# Minibinder variants against aminopyrimidine aminohydrolase

The target was aminopyrimidine aminohydrolase from Eubacteriales.

Target sequence, possibly a single domain: MTVTERLLKDTESIWAEYHQHPFVQGIADGTLDKEKFKYYMIQDYLYLLDYTKVFAIGVAKAKDMEFMKRFANSTHAILDGEMDIHRSYMARLGITPEEAEHTKQALDNLSYTSYMLRVAYEEGQAEVAASILSCALSYEAIARQIVAEHPEADKHPFYGEWVSGYVSDSYHEENESLVVLVDRLAADYNEAQLAHLSEIFTACSRYEKAFWDMAWEMRK

Starting minibinder, 65 residues: MTARERREARVLRLGRRAARRMARIAIENGLNDPDARAELRYLSREVMRLLDEATEANAEEDRRQ

All structures and binding effects described here were predicted by computation, and none was measured.

1. The starting design received R16L in helix 1 and L40W in helix 2, and predicted affinity fell sharply. Binder R16 had rested against target A60 and hydrogen-bonded to the backbone of A62, while binder L40 had met target L79. The variant could not be placed reliably on the target, so its contacts were unknown. Leucine has no side-chain hydrogen-bond donor and tryptophan needs much more room, so either change may have done the damage. Neither was kept.

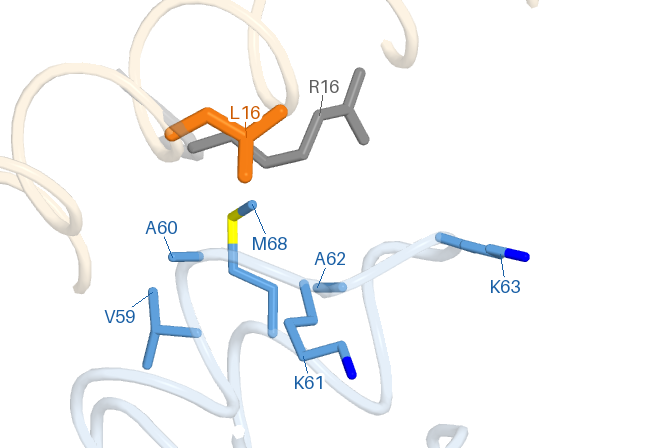
R16L, with the old side chain in gray, the new one in orange, and target residues including A60 and A62 in blue. The close-ups each come from a single predicted structure, whose polar contacts are dashed; the discussion ignores those that don't recur across predictions.

2. With E8F in helix 1 and L51Y in helix 2, predicted binding was weaker than for the starting design, which remained the running best. Binder E8 had touched target M65, but F8 found no stable partner. Binder Y51 kept the leucine's contacts with target M65 and K69 and exchanged M68 for E66. Several other contacts shifted, including the loss of binder L12 from target M68 and binder R16 from target A60. The aromatic rings may have been too bulky here.

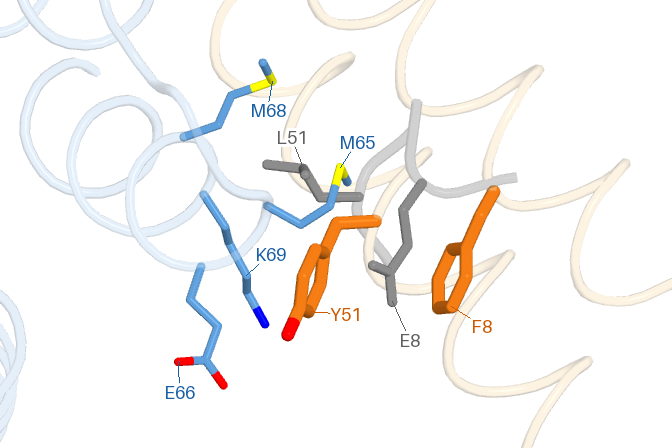
L51Y and E8F beside target M65, E66, M68 and K69.

3. A19L, in helix 1, reduced predicted binding and was dropped. The alanine had lain against target V59 and A60, whereas the leucine met only V59. Binder L12 also lost target K63, and binder R41 came near the similarly charged target R87. A larger side chain making less contact suggested a tight space, where extra bulk pushed the helix out of position.

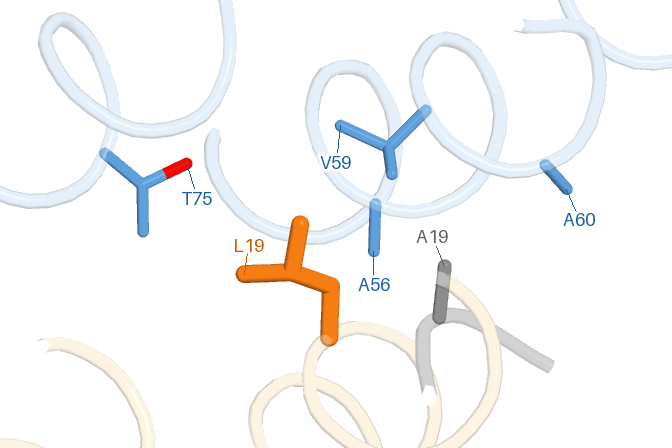
A19L with target A56, V59, A60 and T75.

4. Two helix 1 changes, E8A and M22I, together made predicted binding much weaker and were discarded. Binder E8 had contacted target M65, and binder M22 had spanned target A56 and T75. No dependable model of the new complex emerged. Isoleucine branches close to the backbone and may have fitted poorly where flexible methionine had been, but its effect could not be separated from that of E8A.

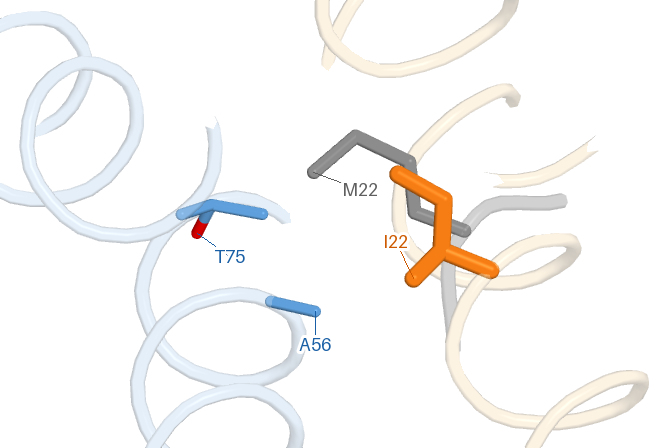
M22I near target A56 and T75.

5. L51V was made in helix 2, and predicted affinity rose sharply. The leucine had contacted target M65, M68 and K69. The valine kept M65 and K69, and binder V11 now reached target M65 as well. The shorter hydrophobic side chain may have let both helices settle around that methionine. The V11 contact was unlikely to be the whole explanation, since it had also appeared in trial 2. This variant became the running best.

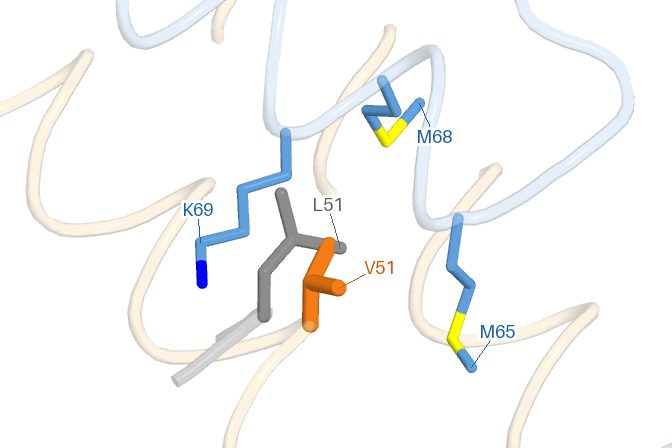
L51V with target M65, M68 and K69.

6. Adding S44Q and R45E to helix 2 reduced predicted binding, so the running best stood. Binder S44 had touched target T75, and Q44 reached both T75 and H76. Binder R45 had lain along target H76 and formed a salt bridge with D80, but E45 held no lasting contact. Reversing a charge opposite an aspartate was the likelier cause, although neither change was tested alone.

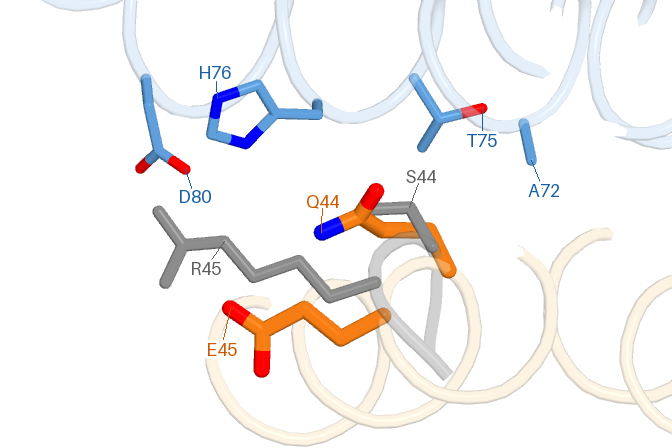
S44Q and R45E facing target A72, T75, H76 and D80.

7. After I27R in helix 1, predicted binding was essentially unchanged, and the isoleucine stayed. Both side chains leaned on target K53. Arginine's hydrocarbon stem could plausibly supply the same contact as isoleucine while holding its positive tip away from the lysine's.

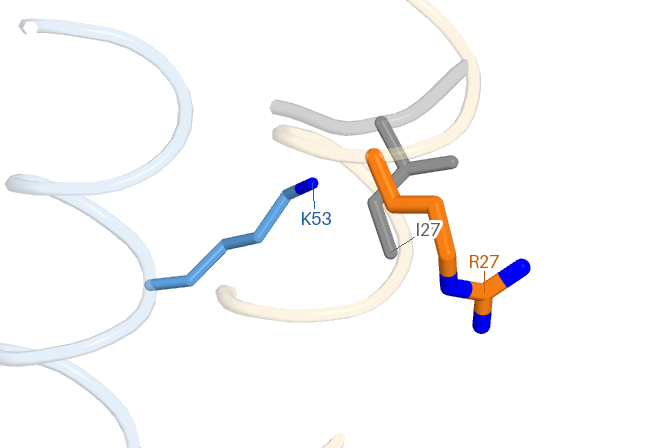
I27R next to target K53.

8. N29H, late in helix 1, left predicted affinity about where it was and was not adopted. Neither the asparagine nor the histidine engaged the target consistently, which fitted a position outside the binding surface.

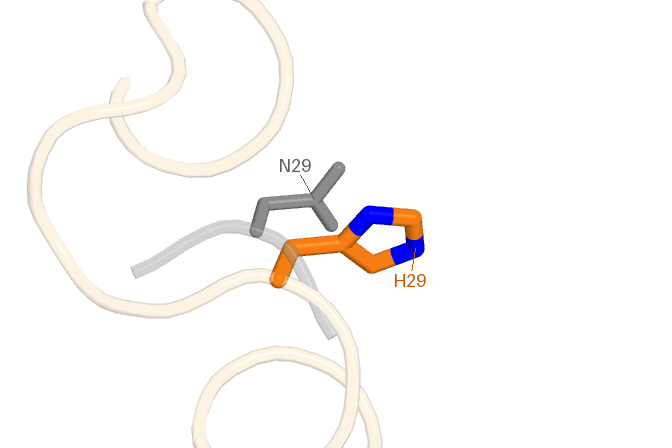
N29H, with no target residue near enough to be drawn.

9. M22Q in helix 1 was paired with L40W in helix 2, and predicted affinity fell steeply. In the running best, binder M22 had touched target T75, and binder L40 had touched target T75 and L79. The glutamine met target A56 instead, while the tryptophan spread over T52, K53, A56 and L79, leaving neither on T75. Burial of a polar amide or crowding by the large ring could have explained the fall. Both variants containing L40W fared very poorly, though each carried a second change. The pair was rejected.

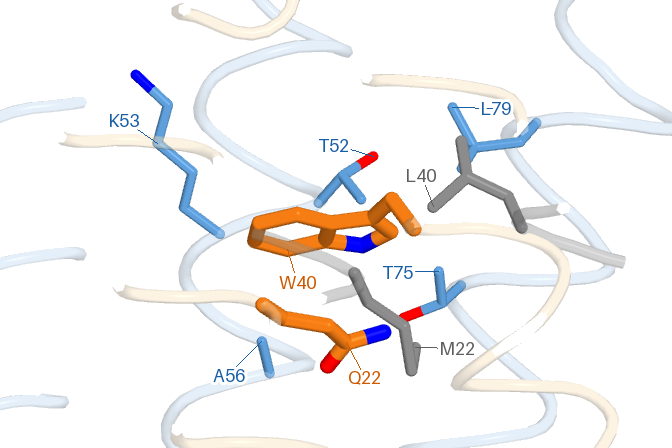
L40W and M22Q among target T52, K53, A56, T75 and L79.

10. A23L in helix 1 and N32G in the connecting loop together improved predicted binding. Binder A23 had only grazed target A56, whereas L23 nestled against K53, A56 and I57. Binder N32 had brushed target Y45, M83 and R87, while G32 made backbone hydrogen bonds to target Y45 and E101. The leucine probably filled spare hydrophobic space, and the glycine may have freed the loop to present its backbone. Their shares of the gain were unresolved, and both entered the running best.

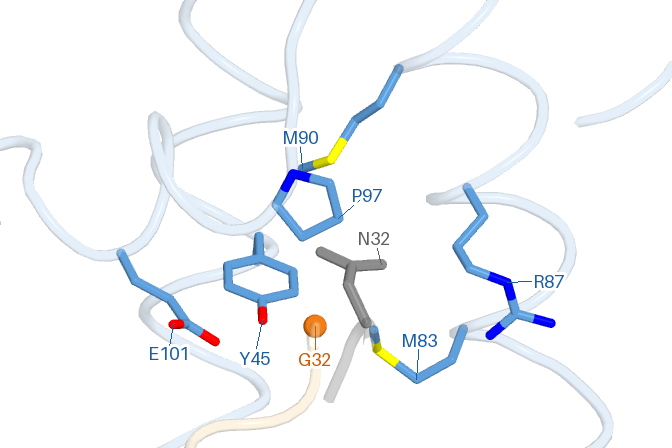
N32G with nearby target residues including Y45, M83, R87 and E101.

11. With A19G in helix 1, predicted binding was stronger, and the change was carried forward. The alanine had sat against target V59 and A60, while the glycine only skimmed A56, V59 and A60, so the contacts alone did not explain the gain. Taken with the weaker leucine variant of trial 3, the result suggested that the helix passed very close to the target here. Removing even a methyl group may have been worth glycine's usual cost to helix stability.

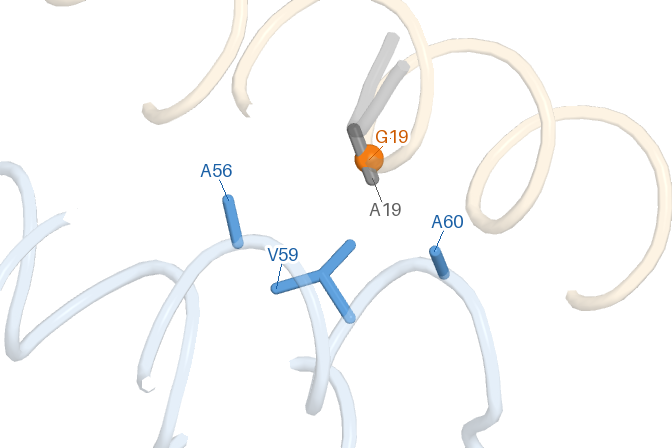
A19G opposite target A56, V59 and A60.

12. R45P and N58Y, both in helix 2, lowered predicted affinity and were not kept. Binder R45 had made a hydrogen bond to target H76 and a salt bridge with D80, and proline retained only a glancing contact with H76. Binder Y58 engaged target M65 more fully than the asparagine had. Nearer the loop, binder R41 lost its packing against target D80 and approached the positive target R87. The lost polar bonds and proline's tendency to distort helices probably outweighed anything the tyrosine added.

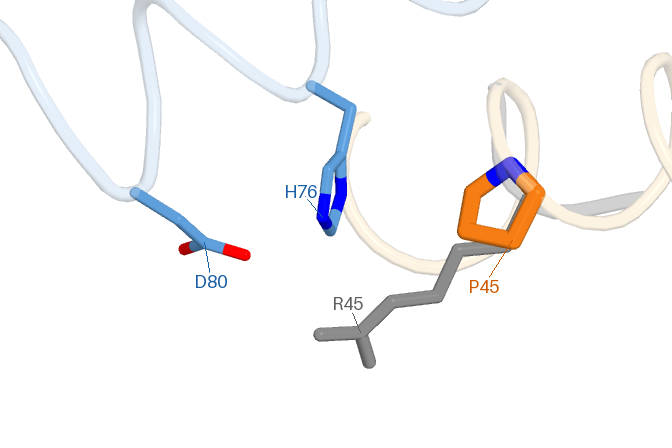
R45P beside target H76 and D80.

13. L40M in helix 2 made no appreciable difference to predicted binding, and the leucine remained. The methionine preserved the contact with target L79 and added T75. A flexible hydrophobic side chain of similar size appeared to serve equally well, with no benefit from its extra reach.

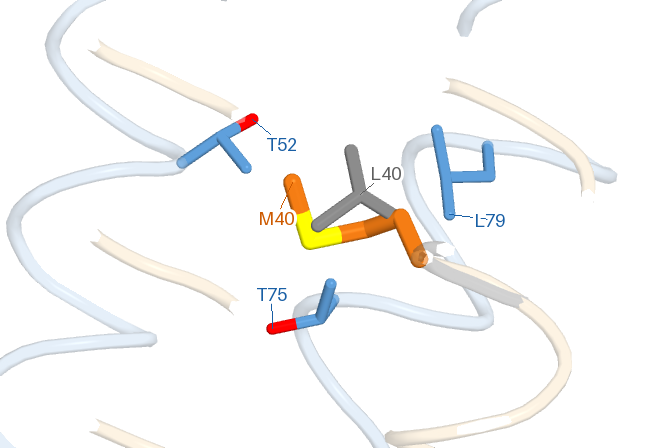
L40M with target T52, T75 and L79.

14. When L12E was introduced in helix 1, predicted affinity held roughly level. Binder L12 had covered target K63, D64, M65 and M68, while E12 made only faint contact with A62, K63 and M68. Binder R16 gained a hydrogen bond to the backbone of target K61, and binder S44 and M48 lost target T75 and A72, respectively. The new bond may have compensated, but the contacts did not clearly account for this tolerance. The running best kept L12.

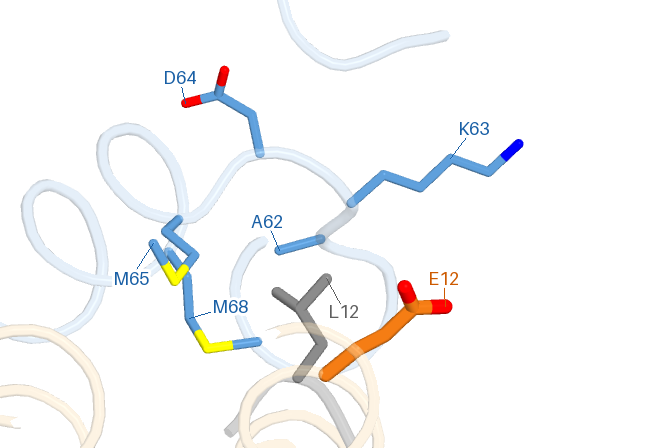
L12E near target A62, K63, D64, M65 and M68.

15. M48I, in helix 2, left predicted binding effectively unchanged and was set aside. The methionine had stretched across target K69, A72, N73 and H76. Isoleucine kept all but H76, which also lost its hydrogen bond from binder R45. These links to the histidine therefore seemed dispensable, pointing to the salt bridge with target D80 as the more important loss in trials 6 and 12.

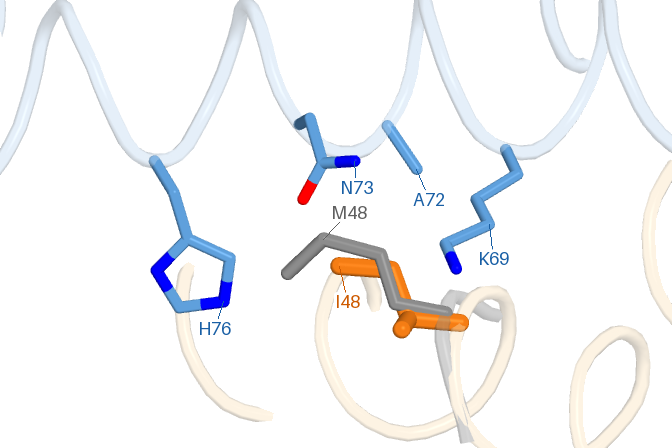
M48I against target K69, A72, N73 and H76.

16. The loop change G32A gave about the same predicted affinity as the running best and was not retained. By this stage, the backbone of binder G32 was hydrogen-bonded to target Y45 alone. The alanine bonded through its backbone to target E101 instead and lay against P97 and E101. One set of loop interactions had apparently replaced another of similar value.

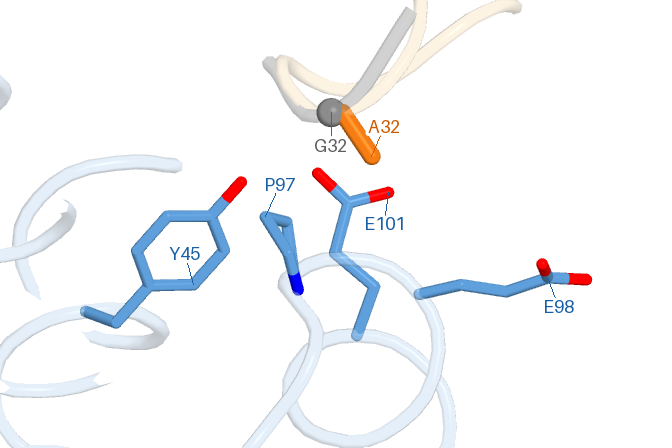
G32A with target Y45, P97, E98 and E101.

17. R16W in helix 1 was combined with D52S in helix 2, and predicted binding was about the same. Binder W16 preserved the arginine's contact with target A60 and its hydrogen bond to the A62 backbone, and also touched K61. Binder S52 replaced the aspartate's salt bridge to target K69 with a hydrogen bond. Each position thus kept a polar link, which may have explained the tolerance. Unlike the leucine of trial 1, tryptophan has a side-chain donor. Neither change was adopted.

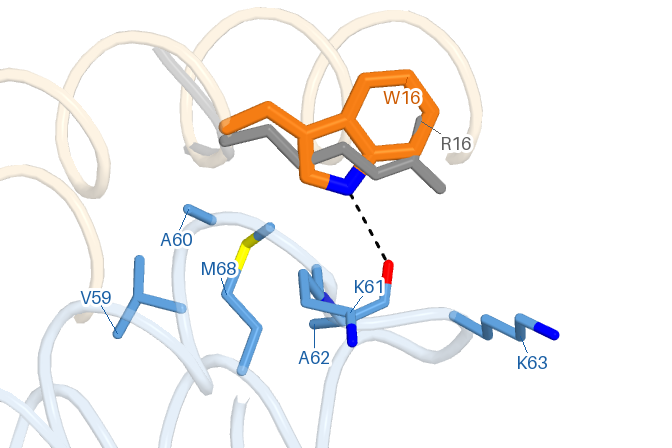
R16W with target residues including A60, K61 and A62.

18. With G32V in the loop, predicted affinity neither rose nor fell appreciably, and the glycine stayed. The valine gave up the backbone hydrogen bond to target Y45 and rested against Y45, P97 and E101. Since glycine, alanine and valine performed alike, neither glycine's flexibility nor that particular bond appeared essential.

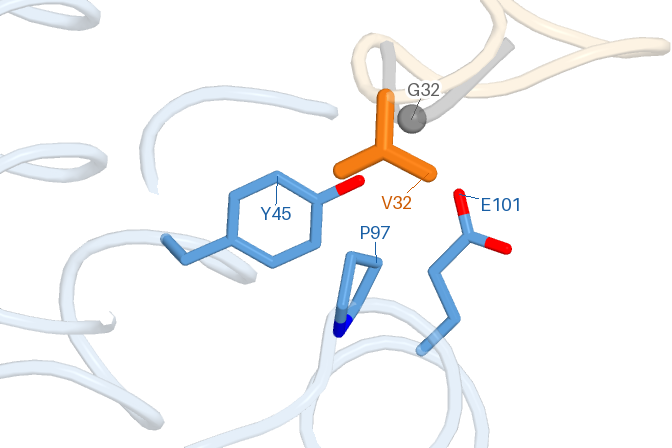
G32V beside target Y45, P97 and E101.

The overall best was the design from trial 11, which carried A19G, A23L, N32G and L51V. Its predicted binding was much stronger than that of the starting design, and its interface was modelled with confidence.

Final sequence: MTARERREARVLRLGRRAGRRMLRIAIENGLGDPDARAELRYLSREVMRLVDEATEANAEEDRRQ

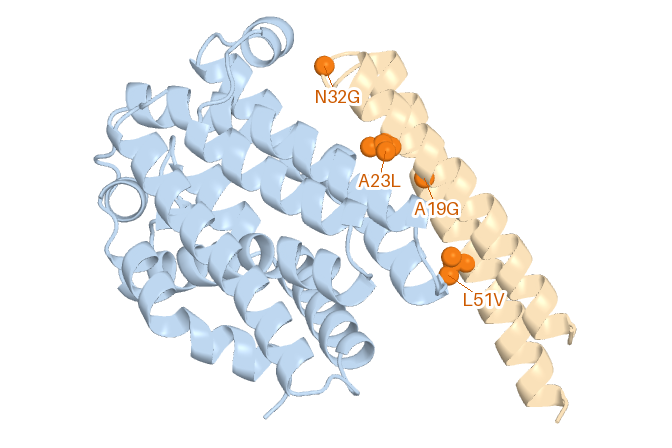
The whole final complex, with the target in pale blue, the binder in pale orange, and side chains that differ from the start as orange spheres.

The predictions favored a largely hydrophobic binder face with carefully sized side chains. Binder positions 8, 11, 12, 51 and 54 surrounded target M65, and valine in place of leucine at 51 gave the clearest gain in predicted affinity. Position 19, opposite target V59 and A60, did best with glycine. Position 23 had room for leucine against target K53, A56 and I57, although its benefit was seen only together with N32G. Methionine at binder position 22, leucine or methionine at 40, and methionine or isoleucine at 48 suited the surface around target A56, A72, T75 and L79.

Among polar contacts, the predictions favored keeping arginine at binder position 45, which joined binder R41 in pairing with target D80. They were also consistent with a hydrogen-bond donor at 16 for the backbone of target A62, and a polar partner at 52 for target K69. Binder loop position 32 accepted glycine, alanine or valine, and positions 12, 27 and 29 tolerated the replacements tried.

The predictions argued most directly against added bulk at binder position 19. On the less certain evidence of paired changes, they also disfavored aromatic rings at 8 and 51, tryptophan at 40, leucine at 16, isoleucine or glutamine at 22, and glutamate or proline at 45.